# Designing a minibinder against a Porphyromonas metallo-beta-lactamase domain-containing protein

How do you grip a surface where a strand's polar backbone runs beside greasy side chains, with charged loops close by? Any hydrogen-bonding group taken out of water needs a new partner, and nonpolar surfaces need a close fit. That is the problem posed by this site on a metallo-beta-lactamase domain-containing protein from Porphyromonas.

Here is the target, possibly a single domain of that protein: MDSTYIHRPSFAAHRLIIGETSFSYPLLWLDTTSGCWELSSFSHESEAVVFLSGSLLLCPADLSPHLPADTQSVTLSEMQSRLHLLQTVPVHLYHFPTVSSLAHLLR

And here is our starting minibinder of 83 residues: SARENRARVELMIEDPDVFVYARGLQRTLENKLGGLVSSARFFRAFREGEAAHEREKRRMRAVLLAHRDELLALFDRLAALEQ

Structure prediction before any mutation:
């Protein structure tokens, strides 16, 4: 198993995208009890945070990742709800360093 | 742990897209390298946006690369003291 990240890191970035909605300056981590991604706003003192420029995308694992042309900003509570509903199926977390870059699978 | 922090330094050198903040790691880097490493400078760049963050990551990577062997030796010594 090749992992370049410390187990269970938190990820911080400039945007989180789910579908056509976005949330700015997310802090995202994988909860070990539920096995699901959880979200907060960045302002938190976690043990370790991986900072990535650009966008994080969560989408169903069976779909090819892509960034939508436009997104609607939503509140933290709304994005948390979308995040939990999305995870009724398996998901992948991707990182897009720039809008034109290929997706980098994080998990 | 010092072993984890060693791996984090190598990751930041190897992967230009990644910066890792961990309080103990940053404290050790700031103590060893002085003003060349600053979490406050990093967080300010992150909040300013993607371009500023990328510039600060490139600067930090250059600093870490320039001091790589010294830093890895330091973390090896710290890991030995932990066990």
């Amino acid at each position: 198993m090749d992992s370049t990240y410390i187990h269970r890191p938190s990820f911080a970035a400039h945007r989180l995208i789910i579908g056509e909605t976005s949330f700015s300056y997310p802090l995202l981590w994988l909860d070990t009890t539920s096995g699901c991604w959880e979200l907060s706003s960045f302002s938190h003192e976690s043990e370790a945070v991986v900072f990535l420029s650009g966008s994080l995308l969560l989408c169903p694992a069976d779909l090819s990742p892509h960034l939508p042309a436009d997104t609607q900003s939503v509140t933290l509570s709304e994005m948390q709800s979308r995040l939990h509903l999305l995870q009724t199926v398996p998901v992948h977390l991707y990182h897009f360093p720039t809008v034109s870059s290929l997706a980098h699978l994080l998990r | 742990s010092a072993r984890e922090n060693r791996a984090r330094v190598e990751l930041m050198i190897e992967d230009p897209d990644v910066f890792v903040y961990a309080r103990g790691l940053q404290r050790t880097l700031e103590n060893k390298l002085g003003g060349l490493v600053s979490s406050a400078r990093f967080f300010r760049a992150f909040r300013e946006g993607e371009a500023a963050h990328e510039r600060e990551k490139r600067r930090m990577r250059a600093v870490l690369l320039a001091h790589r062997d010294e830093l890895l030796a330091l973390f090896d010594r710290l890991a030995a003291l932990e066990q």

Nothing here is measured in a laboratory; all structures and binding effects are computational predictions.

The binder starts with its strand paired to the target's Val49 and Phe51, and its helices against the surrounding surface. Each trial applies script-chosen substitutions to the best design so far, the current lead.

## 1. Phe42Trp/Arg47Gln

In this binder, Phe42Trp/Arg47Gln is predicted to leave binding about the same. Both positions are in the third helix. Tryptophan rests on the target's Phe51 as phenylalanine did, and glutamine keeps the backbone hydrogen bond to the target's Tyr25. Both jobs still get done, which may explain the tie. We keep the starting design.

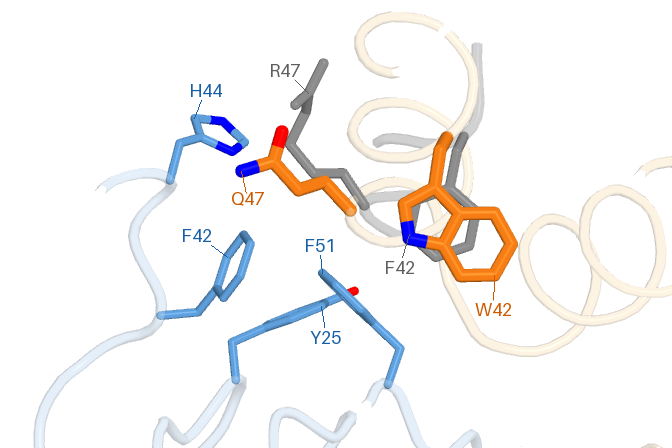
Phe42Trp/Arg47Gln near the target's Tyr25, Phe42, His44 and Phe51, with old side chains gray, new ones orange and target residues blue. These views use one predicted model apiece and draw its polar contacts as dashes; the description keeps to bonds found in a majority of the models.

## 2. Ala22Thr

Ala22Thr registers as probably neutral for predicted affinity. This strand position touches the target's Ala48 with either side chain. The binder's Val20 gains contact with the target's Ile6, while contacts with the target's Thr4, Ser53 and Pro97 drop away. We do not keep it.

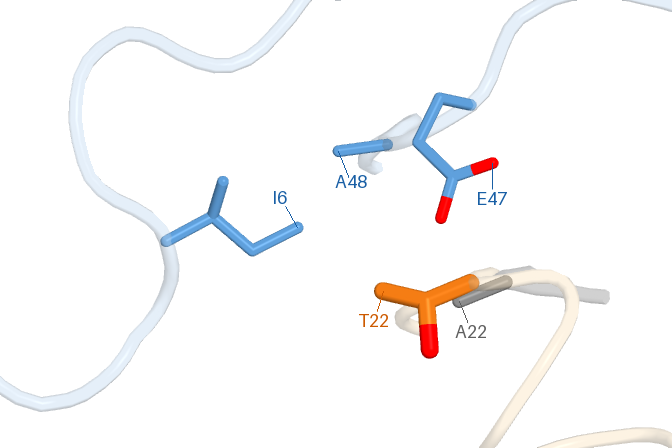
Ala22Thr beside the target's Ile6, Glu47 and Ala48.

## 3. His53Phe/Leu64Phe

With His53Phe/Leu64Phe, predicted affinity increases relative to the current lead. In the fourth helix, the binder's His53 lay against the target's His14, Phe51 and Ser53, hydrogen-bonding to the serine. Phenylalanine gives up that bond but keeps those neighbors, so a less polar ring may suit this partly aromatic patch. Position 64 has no steady target contact either way, but we cannot separate the two effects. Both go into the new lead.

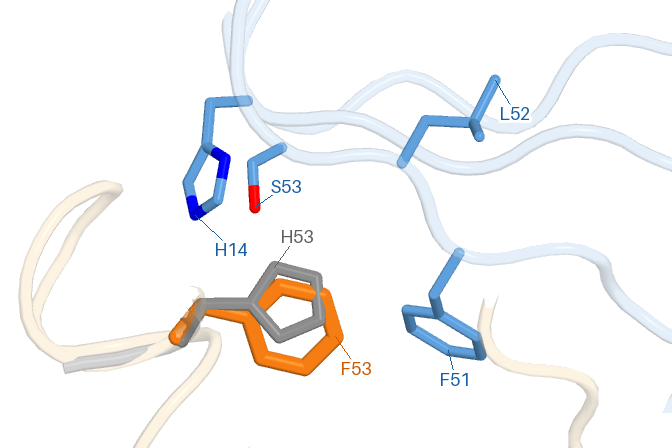
His53Phe among the target's His14, Phe51, Leu52 and Ser53.

## 4. Arg8Leu/Phe19Glu

In this binder, Arg8Leu/Phe19Glu is expected to reduce binding. In the first helix, leucine settles on the target's Ile6, which arginine only grazed. In the strand, glutamate preserves the backbone pairing with the target's Phe51. The contacts do not explain the loss, though a charge beside that ring could be costly. The lead stands.

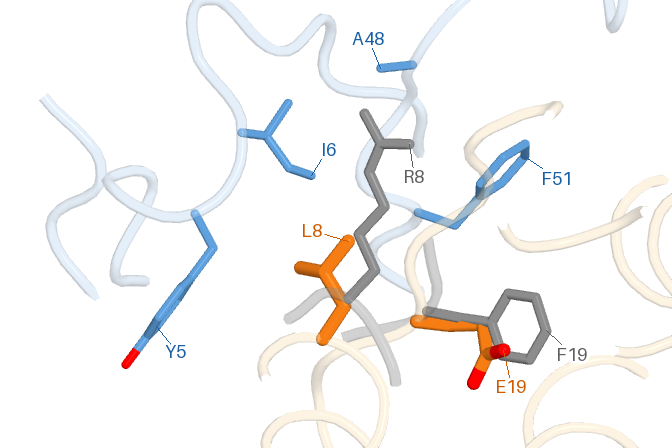
Arg8Leu/Phe19Glu with the target's Tyr5, Ile6, Ala48 and Phe51.

## 5. Leu11Thr/Arg23Lys

For Leu11Thr/Arg23Lys, the prediction is little change in affinity. Position 11, in the first helix, loses a glancing contact with the target's Tyr5. In the second helix, Arg23 had a salt bridge to the target's Glu45, which lysine only brushes. Neither contact seems essential, although a new hydrogen bond from the binder's Glu50 to the target's Thr98 may compensate. We keep neither substitution.

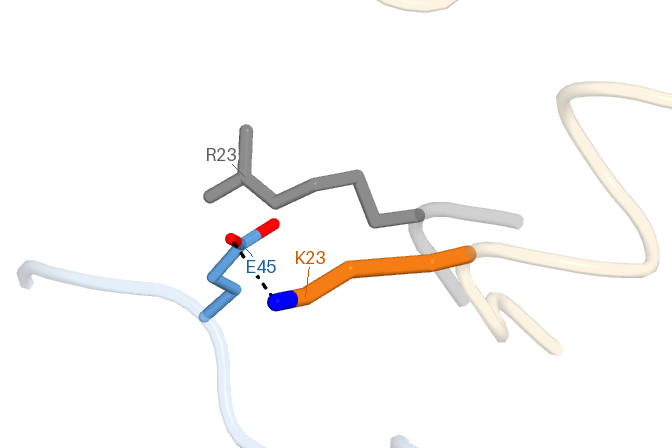
Arg23Lys near the target's Glu45.

## 6. Val20Thr

After Val20Thr, computed affinity falls far below that of the current lead. Look at how small the change is: one methyl becomes a hydroxyl. Yet this strand residue leaves the target's Ile6 for Phe51, and its neighbors, the binder's Phe19 and Tyr21, lose their backbone bonds to the target's Phe51 and Val49. The likely lesson is that nonpolar packing here holds the paired strands in place. We keep valine.

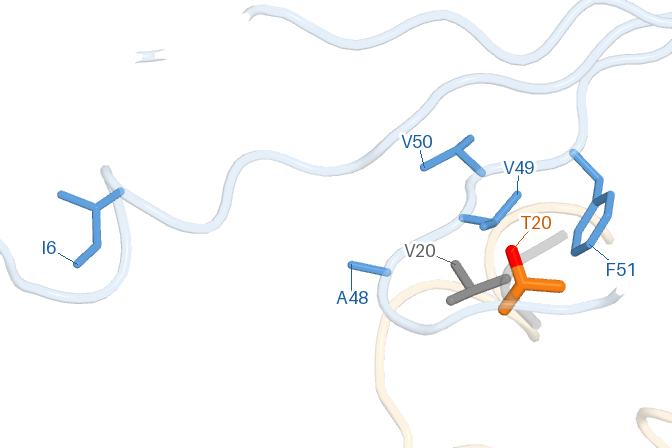
Val20Thr with the target's Ile6, Ala48, Val49, Val50 and Phe51.

## 7. Phe19Val/Phe46Asn

In this binder, Phe19Val/Phe46Asn is predicted to weaken binding sharply. Phe19 paired with the target's strand, while Phe46, in the third helix, nestled among the target's Ala12, Ala13, His14, Tyr25 and Phe51. A small polar amide would probably fill that space poorly. However, the variant cannot be placed reliably on the target, so its contacts are unknown and either substitution could be responsible. We discard both.

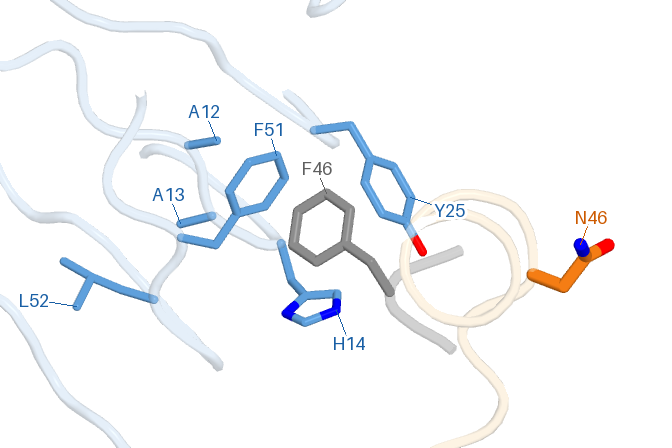
Phe46Asn, laid onto the earlier design's pose, with the target's Ala12, Ala13, His14, Tyr25, Phe51 and Leu52.

## 8. Lys57Gln

Lys57Gln comes up as likely to make little difference to modelled affinity. This fourth-helix lysine hydrogen-bonded to the target's Ser53; glutamine merely skims Ser53 and Phe51. The bond appears to be worth little, perhaps because water serves a flexible lysine equally well. The lead is unchanged.

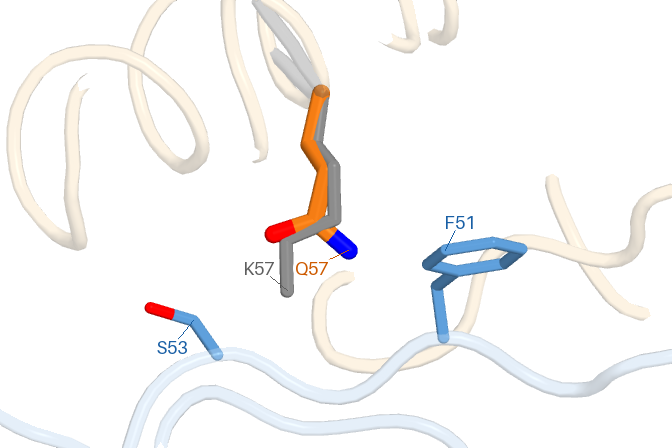
Lys57Gln near the target's Phe51 and Ser53.

## 9. Arg23Lys

With Arg23Lys alone, predicted affinity holds at about the level of the current lead. The salt bridge to the target's Glu45 disappears, and lysine finds no steady partner. The binder's Glu4 also comes near the like-charged Glu47 of the target. As in trial 5, the bridge looks dispensable, but with nothing gained we keep arginine.

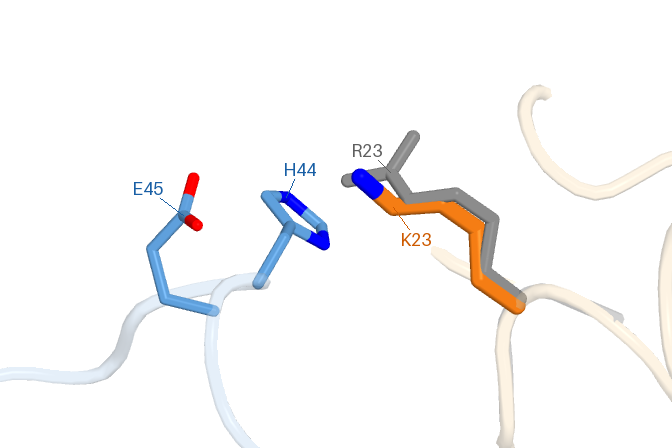
Arg23Lys near the target's His44 and Glu45.

## 10. Ala22Thr/Leu36Glu

In this binder, Ala22Thr/Leu36Glu is predicted to boost binding. Threonine now reaches the target's Ile6 as well as Ala48. The first helix also engages the target's Tyr5: Ala7 and Arg8 lie against it, and Arg8 hydrogen-bonds to its backbone. Loop position 36 has no steady target contact before or after. Remember that Ala22Thr alone was neutral on an earlier lead, so we cannot credit it alone. The pair is carried forward.

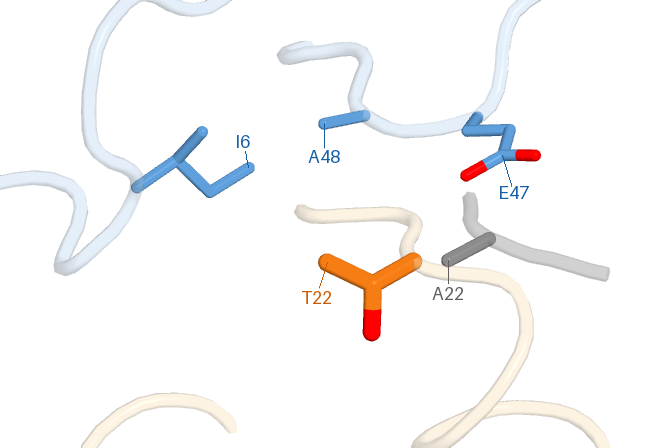
Ala22Thr with the target's Ile6, Glu47 and Ala48.

## 11. Asp17Leu/Thr22Asn

Asp17Leu/Thr22Asn is flagged for a large predicted loss of affinity. Asp17, in the loop before the binder's strand, made a backbone bond to the target's Ser53 and touched Pro97; leucine lies on the target's Phe51 instead. Asparagine at 22 loses the target's Ile6 and Ala48. The binder shifts, and Ala7 and Arg8 let go of the target's Tyr5. Disturbing both ends of the strand plausibly unseats it. We keep the lead.

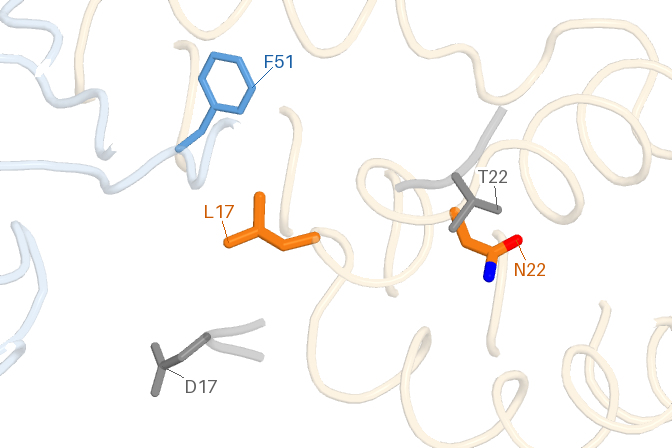
Asp17Leu/Thr22Asn near the target's Phe51, with the old binder laid onto the new pose.

## 12. Leu11Arg/Phe43Leu

Following Leu11Arg/Phe43Leu, expected affinity decreases against the current lead. Position 11 trades the target's Thr4 for Tyr5, which the binder's Arg8 stops packing against. In the third helix, leucine still touches the target's Phe42 and Phe51 but misses His44, which phenylalanine reached. The binder's Asp17 also loses its backbone bond to the target's Ser53. Reduced aromatic coverage may contribute, though neither substitution is isolated. We take neither.

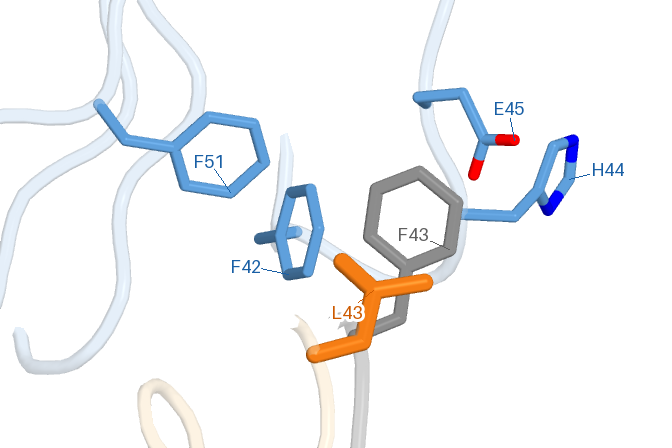
Phe43Leu with the target's Phe42, His44, Glu45 and Phe51.

## 13. Glu4Val/Phe42Trp

In this binder, Glu4Val/Phe42Trp is computed to reduce binding. Position 4, in the first helix, goes from grazing the target's Tyr5 to grazing Ser3, and tryptophan again rests on the target's Phe51. Elsewhere, the binder's Leu11 loses the target's Thr4, Thr22 loses Ile6, and Arg23 loses a backbone bond to Glu47. Tryptophan was tolerated in trial 1, in different company, so the cause is unclear. The lead stays.

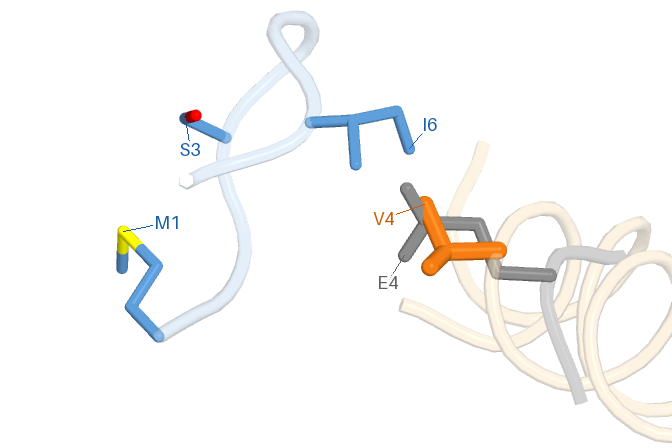
Glu4Val near the target's Met1, Ser3 and Ile6.

## 14. Phe46Ser/Lys57His

Phe46Ser/Lys57His signals a steep drop in predicted affinity. Serine touches the target's Phe42 and makes a backbone bond to Tyr25, but abandons Ala12, Ala13, His14 and Phe51. Histidine at 57 loses the bond to the target's Ser53. Since losing that bond cost little in trial 8, the missing ring is the likelier cause, consistent with trial 7. Both substitutions are dropped.

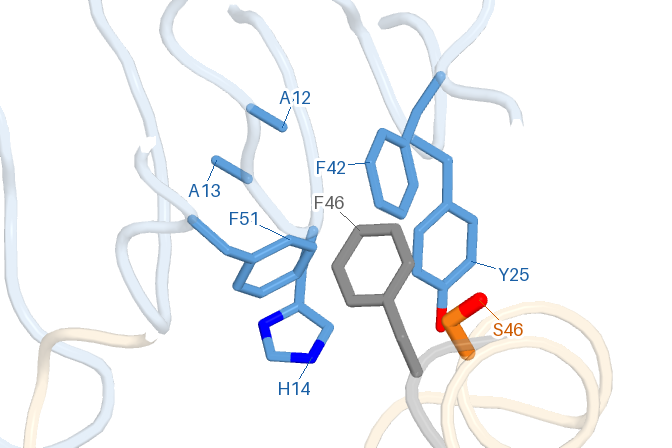
Phe46Ser with the target's Ala12, Ala13, His14, Tyr25, Phe42 and Phe51.

## 15. Lys57Met

With Lys57Met, modelled affinity rises above that of the current lead. Methionine gives up the bond to the target's Ser53 and makes no steady target contact. Meanwhile, the binder's Glu54 gains a hydrogen bond and packing with the target's Thr98, and Arg23 loses its bonds to the target's Glu47. Glutamine brought no gain here, so removing charge is probably not the whole story; methionine may help the helix settle. This becomes the lead.

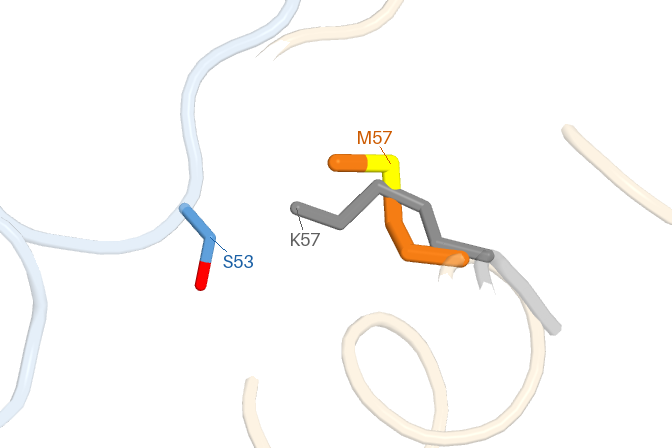
Lys57Met near the target's Ser53.

## 16. Ala7Met/Asp15Asn

In this binder, Ala7Met/Asp15Asn is not expected to alter binding appreciably. Methionine leans on the target's Tyr5 just as alanine did, and loop position 15 has no steady target contact either way. Extra bulk against the tyrosine appears to buy little. We keep neither.

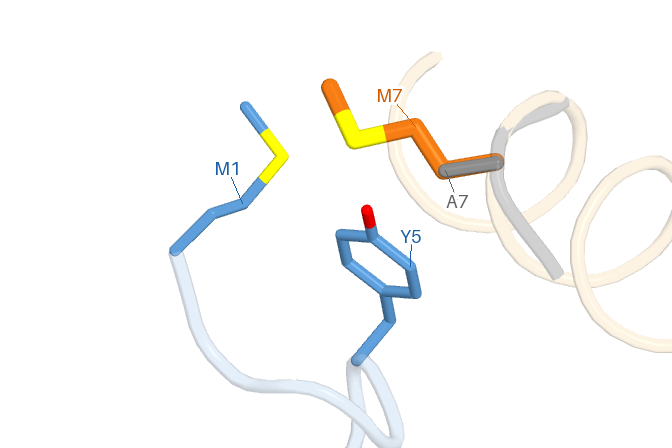
Ala7Met beside the target's Met1 and Tyr5.

## What this target wants

The best design comes from trial 15 and carries Ala22Thr/Leu36Glu/His53Phe/Lys57Met/Leu64Phe. It is predicted to bind far better than the start, with a confidently modelled interface.

Here is its sequence: SARENRARVELMIEDPDVFVYTRGLQRTLENKLGGEVSSARFFRAFREGEAAFEREMRRMRAVFLAHRDELLALFDRLAALEQ

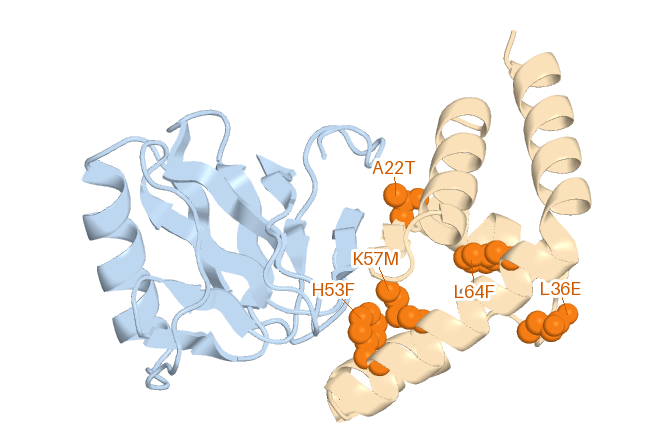
The final complex, with the target pale blue, the binder pale orange and side chains that differ from the start as orange spheres.

So what do the predictions favor? First, a well-seated strand, with the binder's Asp17, Phe19 and Tyr21 pairing through their backbones with the target's Ser53, Phe51 and Val49. Nonpolar Val20 against the target's Ile6 has the clearest support. Position 22 accepts alanine or threonine, and the first helix can hold the target's Tyr5 through Ala7 and Arg8.

Second, they favor aromatic rings around the target's Phe51, supplied by binder positions 42, 43, 46 and 53, with Phe46 also reaching the target's Ala12, Ala13, His14 and Tyr25. At the rim, they prefer methionine to lysine at binder position 57, and the binder's Glu50 and Glu54 meet the target's Arg15 and Thr98. The side-chain bonds of the binder's Arg23 and Lys57 appear expendable.

Finally, the predictions argue against a hydroxyl at binder position 20. On the less direct evidence of paired substitutions, they also discourage small polar residues at 46, a charge at 19, and changes that loosen both ends of the strand.